Mutating a nanobody against glycine cleavage H-protein

The target is glycine cleavage H-protein from Lactobacillaceae: MDNEMSYFWQEKLANGHTRIGLNDTGRQETGDIAFIDFPDNLKRLQIGQTLLSLESDKTVLELPAPITGELVQINPRLKTHPADLNSSDPAKNWIAEVK

The starting nanobody, numbered sequentially along its chain: QVQLQESGGGLVQAGGSLRLSCAASGSTFRIYFAGWYRQAPGKEREQVAGISPSGTTYYADSVKGRFTISRDNDTVYLQMNSLKPEDTAVYYCAAFIISLPGRQRLTLYWGQGTQVTVSS

Predicted starting complex, target first:
């Protein structure tokens, strides 16, 4: 469904929520991340809207929301530790959890 | 440079239909995620529909069952049926664009908008 040119991994958690994060392709596209910004008052993800904006050492990117769902949380470390998105560890590079 | 251009807007009576098109132009590229948005005077812009590269869709509750988003590689469509006066707005196409081959740039591009007016 979402594997063509996909920049995201998705994982269903034991509690039934879904986490999304950057896969290898997405991490290659972002470069060394210095800053991450989420839309104000983000409560719901909707396919086709901006999930987040980021700034890297060479460019500014906007990442789309790959799924529709009610936002449970964003990764609380990303605003202060944006380099976690560059990690290959899913415990660090996750972006959002939805239900 | 990639540009998005909407077409198909206009004046229609309530109960009528319109089909909006949004064409992307430029060198080699492909539309990734895309959506249709609308803004009525004095209101904030709202997303009415979205579509993924694989065809998964999102619809706002206010248009569900009446509007259908669809796409091909360089064009996004919005079929609007059973139109109501409250659907009157400027409609905008927005899309994340991938430039091919070998270079990928994810950013949201907006069209300039097309007016849809539904008279009672």
């Amino acid at each position: 469904m979402d594997n063509e040119m996909s920049y995201f991994w998705q994982e269903k958690l034991a509690n039934g929520h879904t986490r999304i994060g950057l896969n290898d392709t997405g991490r290659q596209e972002t470069g060394d991340i210095a800053f991450i910004d989420f839309p104000d008052n983000l409560k719901r993800l909707q396919i086709g809207q901006t999930l987040l904006s980021l700034e890297s050492d060479k460019t500014v990117l906007e990442l789309p929301a790959p799924i529709t769902g009610e936002l449970v949380q964003i990764n609380p470390r990303l605003k202060t530790h944006p380099a976690d998105l560059n990690s290959s560890d899913p415990a660090k590079n996750w972006i959002a959890e939805v239900k | 440079q990639v540009q998005l251009q909407e077409s198909g807007g206009g004046l229609v009576q309530a109960g009528g239909s319109l089909r909006l098109s949004c064409a992307a132009s430029g060198s080699t590229f492909r539309i990734y995620f895309a959506g249709w948005y609308r803004q009525a005077p004095g209101k904030e812009r709202e997303q009415v529909a979205g579509i993924s590269p694989s065809g998964t869709t999102y619809y706002a509750d206010s248009v569900k069952g009446r509007f259908t988003i669809s796409r091909d590689n360089d064009t996004v469509y919005l079929q609007m049926n059973s139109l109501k006066p409250e659907d009157t707005a400027v409609y905008y196409c927005a899309a994340f664009i991938i430039s091919l081959p070998g270079r990928q740039r994810l950013t949201l591009y907006w069209g300039q908008g097309t007016q849809v007016t539904v008279s009672s």

The structures and effects here are computational, so a prediction, not an assay, decides each outcome.

1. Q: Which is predicted to bind more tightly, a mutant with lysine in place of Tyr32 or our reference, the starting nanobody? A: The reference, by a wide margin. Its Tyr32, in CDR1, hydrogen-bonds to the backbone of target Tyr7 and rests against target Pro64. The mutant cannot be placed reliably on the target, probably because a flexible, charged chain is a poor substitute for a flat ring beside proline.

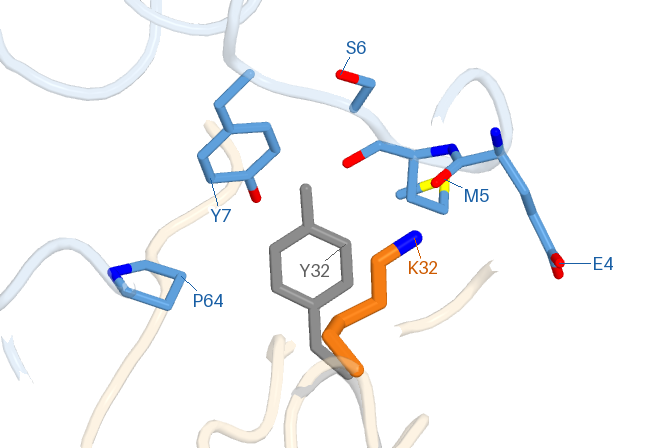
Lysine in place of Tyr32 near target Tyr7 and Pro64, with the old side chain gray, the new one orange and target residues blue. These views use one predicted model apiece and draw its polar contacts as dashes; the text goes by what most predictions agree on, which may be fewer bonds.

2. Q: How does arginine in place of Phe96 alter the modelled interaction? A: It is greatly diminished. This CDR3 phenylalanine lies against the target's Gln49, Thr50 and the strand from Glu62 to Pro64. With arginine, no dependable binding position emerges. Glu62 might offer a salt bridge, but that apparently cannot make up for putting a charge where a nonpolar ring fits.

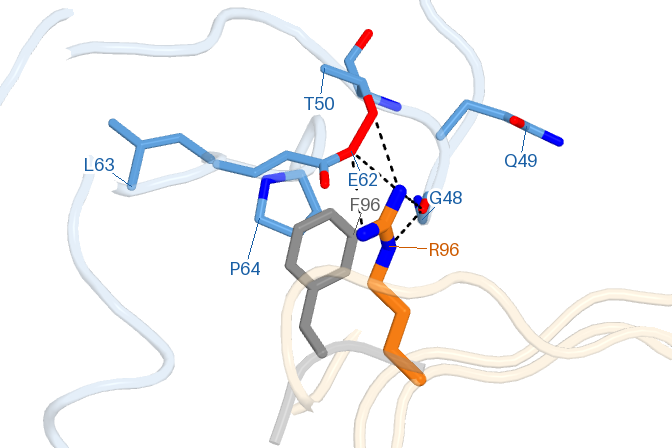
Arginine in place of Phe96, with target Gln49, Thr50, Glu62, Leu63 and Pro64.

3. Q: What happens to predicted binding with leucine in place of Phe33? A: It gets much weaker. Phe33, in CDR1, covers the target's Ile47, Gly48, Pro64 and Pro66, and the mutant's placement is uncertain. Leucine is hydrophobic too, but it is smaller and branched, so it may be unable to span this patch.

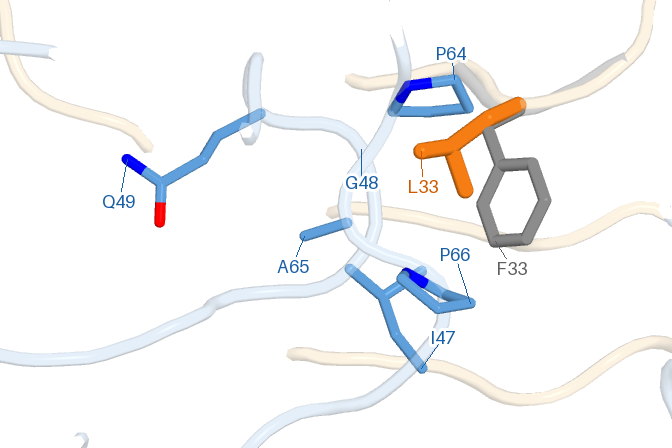
Leucine in place of Phe33, with target Ile47, Gly48, Pro64 and Pro66.

4. Q: Is a mutant with asparagine in place of Tyr32 expected to bind more tightly than the reference? A: No, it is weaker. Tyrosine's hydrogen bond and packing give way to a mere brush with target Glu4 and Pro64, and the nanobody shifts. Its Phe33 leaves target Pro64 and Pro66, and its Thr56 leaves Ile47. New contacts from binder Phe33, Gln47 and Ser52 to target Met5, Gln46 and Asp2, respectively, evidently do not compensate. The ring at position 32 may help hold its neighbours in place.

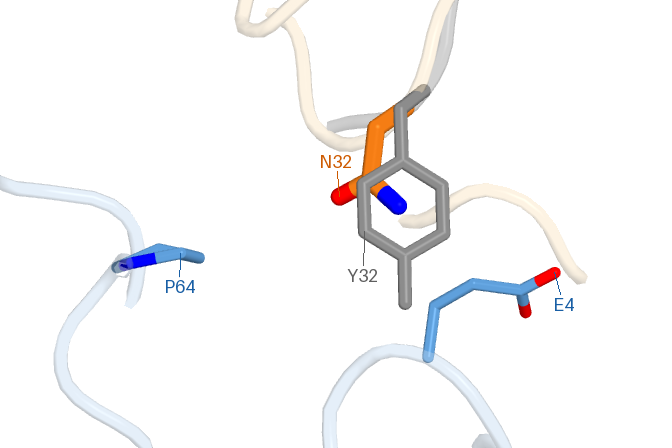
Asparagine in place of Tyr32, with target Glu4 and Pro64.

5. Q: What does aspartate in place of Ser52 do to the computed interaction? A: It weakens it sharply, leaving no reliable arrangement of the two proteins. Ser52, in CDR2, only grazes target Ile47, so its contacts do not explain the loss. A negative charge may be unwelcome beside that nonpolar side chain or the target's acidic N-terminus.

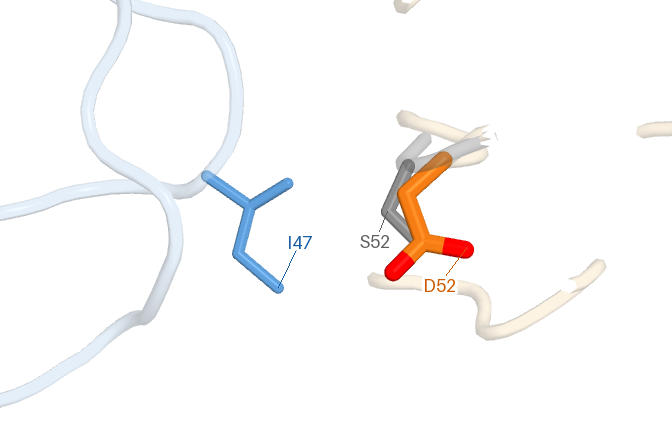
Aspartate in place of Ser52, with target Ile47.

6. Q: What if we go with tryptophan in place of Phe96? A: Predicted binding drops steeply, and the model cannot settle on a complex. Tryptophan keeps the aromatic character, but its second ring may not fit where phenylalanine nestles against target Gln49, Thr50 and Glu62 to Pro64. Size seems to matter here as well as chemistry.

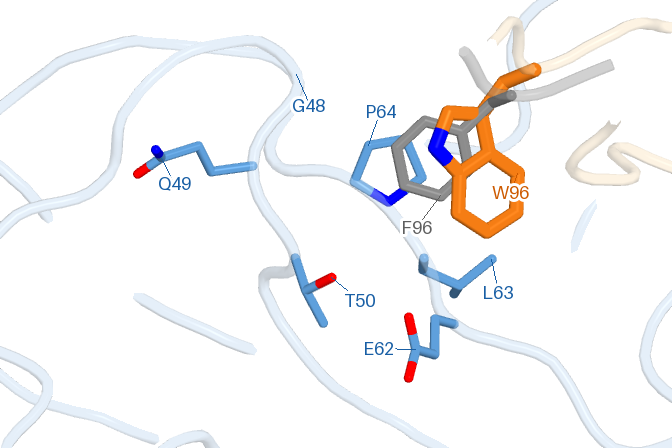
Tryptophan in place of Phe96, with target Gln49, Thr50, Glu62, Leu63 and Pro64.

7. Q: Which has the tighter predicted binding, a mutant with glutamate in place of Leu106 or the reference? A: The reference, by far. Its Leu106, in CDR3, leans on target Tyr7 and forms a backbone-to-backbone hydrogen bond with target Glu62. Glutamate could in principle keep that bond, yet the mutant has no trustworthy placement. The likely costs are lost hydrophobic contact and a negative charge near Glu62.

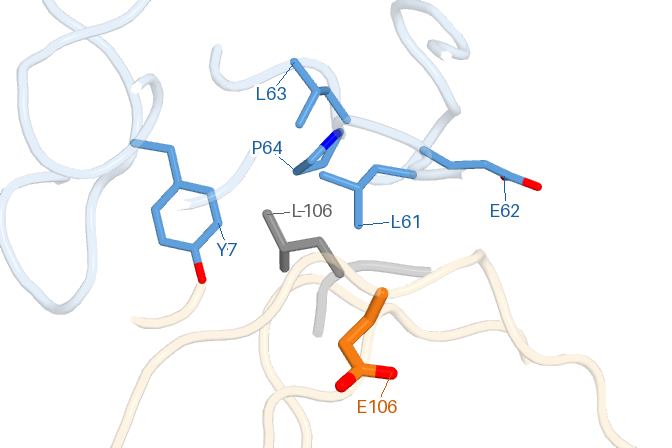
Glutamate in place of Leu106, with target Tyr7, Leu61, Glu62 and Leu63.

8. Q: How does arginine in place of Gln104 change the predicted interaction? A: It is enhanced. The CDR3 glutamine touches target Met5, Tyr7 and Glu29 and hydrogen-bonds to Tyr7. Arginine keeps only the contact with Glu29 but adds a salt bridge to it, a pairing that plausibly drives the gain. Binder Tyr37 and Gln47 also reach target Gln49, and binder Leu108 gains a backbone hydrogen bond to target Glu62. This mutant becomes the reference.

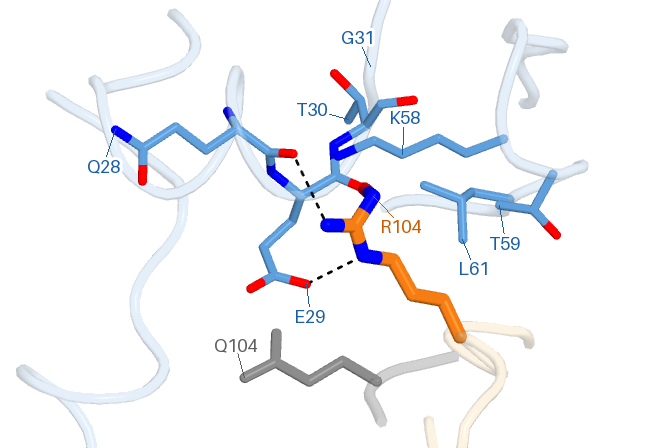
Arginine in place of Gln104, with target Gln28, Glu29, Thr30 and Leu61.

9. Q: What happens to modelled binding with tryptophan in place of Ile98? A: It gets far weaker. This CDR3 isoleucine sits against target Met5. Tryptophan offers more hydrophobic surface, but its complex cannot be predicted with confidence, suggesting too little room for it beside the target's N-terminal segment.

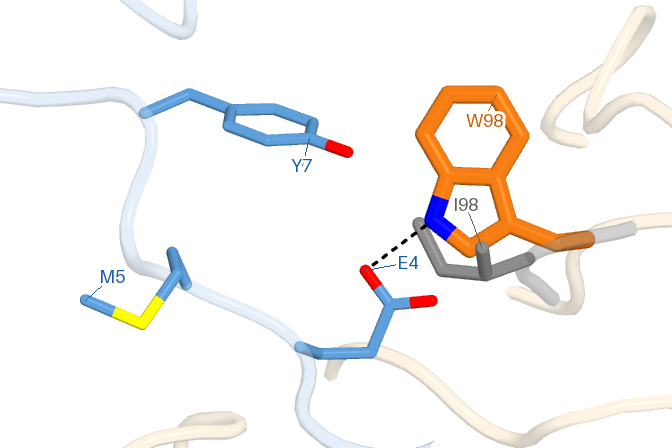
Tryptophan in place of Ile98, with target Glu4, Met5 and Tyr7.

10. Q: With Arg104 now present, which is expected to bind more tightly, a mutant with leucine in place of Phe33 or the reference? A: The reference, by a large margin. Phe33 still covers target Ile47, Gly48, Pro64 and Pro66, and leucine again leaves the complex ill-defined. The gain in CDR3 apparently cannot replace this ring.

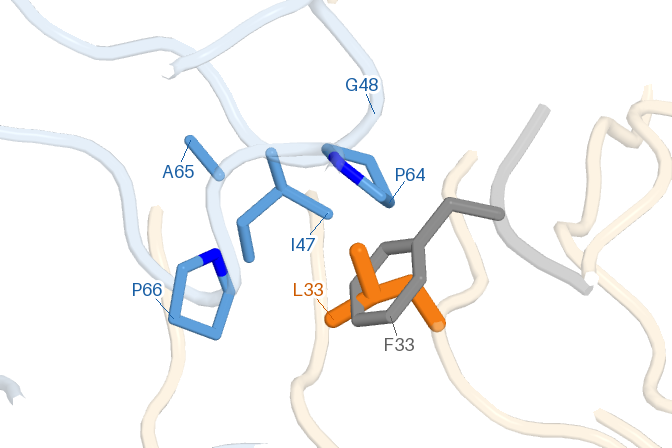
Leucine in place of Phe33 in the Arg104 background, with target Ile47, Gly48, Pro64 and Pro66.

11. Q: How does tryptophan in place of Tyr32 affect the computed interaction? A: It strengthens it. In the current reference, Tyr32 touches target Met5 and Pro64 and hydrogen-bonds to the Met5 backbone. Tryptophan gives up that bond and lies against target Tyr7 and Pro64. Binder Phe33 and Ser52 now meet target Glu4, and binder Pro53 meets Asn3, while binder Tyr37 and Gln47 lose target Gln49 and binder Phe96 loses Thr50. Taken with lysine and asparagine, this suggests that aromatic surface matters more here than hydrogen bonding. The reference now carries Trp32 and Arg104.

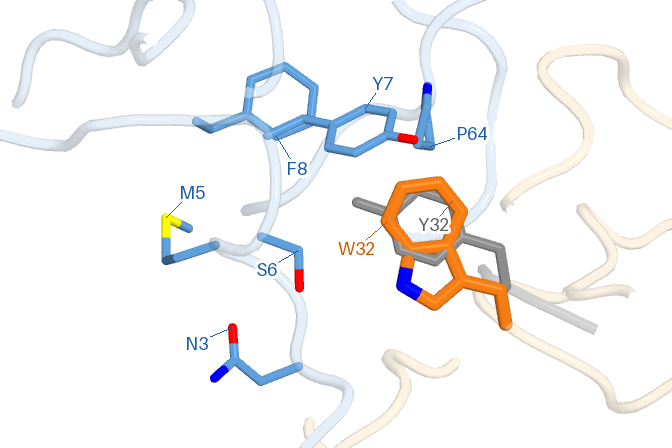
Tryptophan in place of Tyr32, with target Asn3, Met5, Tyr7 and Pro64.

12. Q: What becomes of predicted binding with glycine in place of Phe96? A: It falls a long way, and no convincing complex forms in the model. Glycine has no side chain to cover target Glu62, Leu63 and Pro64, and it may also loosen CDR3. Along with arginine and tryptophan, it points to a site that needs a nonpolar group of about phenylalanine's size.

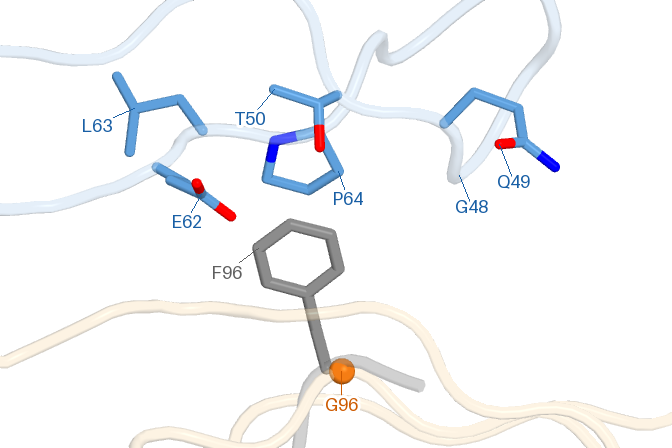
Glycine in place of Phe96, with target Glu62, Leu63 and Pro64.

13. Q: Which does the prediction favor, a mutant with arginine in place of Tyr58 or the reference? A: The reference, strongly. Its Tyr58, in CDR2, hydrogen-bonds to target Gln46 and lies against both Gln46 and Thr68. The mutant's position on the target is unresolved. Arginine can donate hydrogen bonds too, but it lacks the rigid ring, and neither of these partners offers an opposite charge, which may explain the loss.

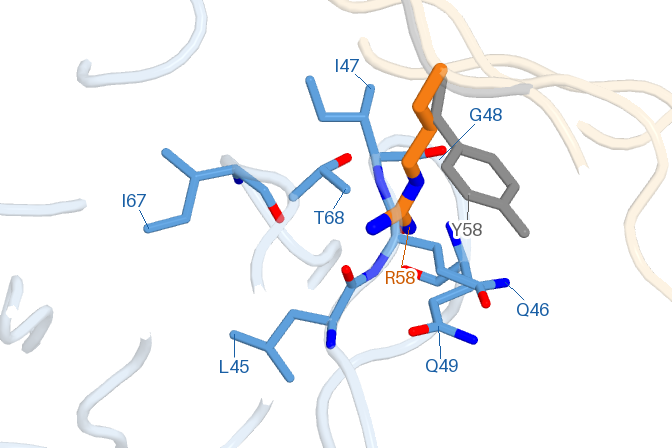
Arginine in place of Tyr58, with target Gln46, Ile47 and Thr68.

14. Q: How does alanine in place of Ser54 alter the modelled interaction? A: It is heavily diminished, with no reliable docking position. This CDR2 serine hydrogen-bonds to target Glu4, and alanine lacks the hydroxyl to do so. The bond may help anchor the target's N-terminal segment, although one contact hardly accounts for so large an effect.

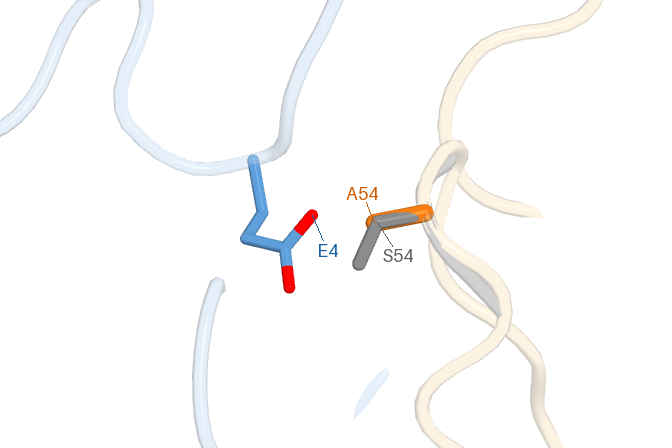
Alanine in place of Ser54, with target Glu4.

15. Q: What happens if we put tryptophan in place of Phe33? A: Expected binding gets much weaker. Phe33 now sits among target Glu4, Ile47, Pro64 and Pro66, and the bulkier mutant cannot be positioned with any certainty. Since leucine also fares badly, the space seems closely matched to a single aromatic ring.

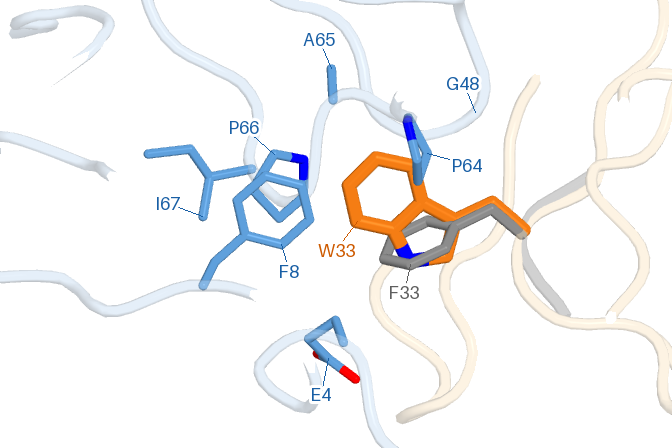
Tryptophan in place of Phe33, with target Glu4, Gly48, Pro64 and Pro66.

16. Q: Which is predicted to hold the target more tightly, a mutant with asparagine in place of Pro53 or the reference? A: The reference, by a long way. Its Pro53 rests against target Asn3 and Glu4, whereas the mutant yields no well-defined complex. Proline restricts the backbone, so replacing it may both remove a snug contact and unsettle the CDR2 turn that presents Ser52 and Ser54.

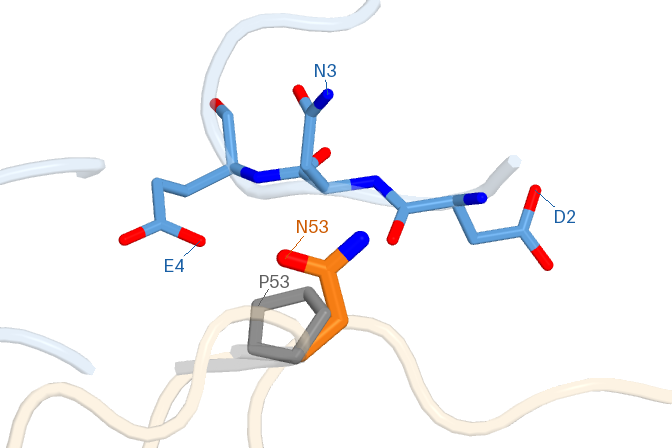
Asparagine in place of Pro53, with target Asp2, Asn3 and Glu4.

The best design overall has tryptophan in place of Tyr32 and arginine in place of Gln104. Its interface is modelled with confidence, and its predicted binding is far better than that of the starting nanobody.

Its sequence is: QVQLQESGGGLVQAGGSLRLSCAASGSTFRIWFAGWYRQAPGKEREQVAGISPSGTTYYADSVKGRFTISRDNDTVYLQMNSLKPEDTAVYYCAAFIISLPGRRRLTLYWGQGTQVTVSS

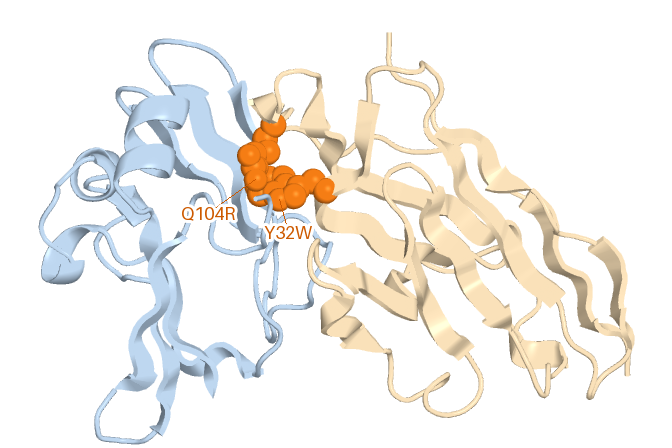
The final complex, with the target pale blue, the binder pale orange and the mutated Trp32 and Arg104 side chains as orange spheres.

So what does this target want? The predictions favor three binder aromatics around target Pro64. Position 32 does best with tryptophan, which also reaches target Tyr7, while positions 33 and 96 prefer phenylalanine to every replacement tried. Binder Leu106 adds hydrophobic contact with target Tyr7, Leu61 and Leu63, plus a backbone bond to Glu62. Binder Tyr58 supplies a ring and a hydrogen bond at target Gln46, on a loop also held by the untested framework residues Tyr37 and Gln47.

At the target's acidic N-terminus, the predictions favor positive charges and small hydrogen-bond donors. Binder Ser52 and Ser54 bond to target Glu4, with Pro53 between them, and binder Arg30 and Arg104 form salt bridges to target Asp2. Arg104, which also contacts target Ser6 and Tyr7, pairs with Glu29 before Trp32 is added, so its charge looks useful but its exact partner is uncertain.

The predictions argue against acidic side chains at binder positions 52 and 106, arginine at 58 or 96, lysine or asparagine at 32, and tryptophan at 33, 96 or 98. They also disfavor shrinking either interface phenylalanine, removing the Ser54 hydroxyl or giving up Pro53.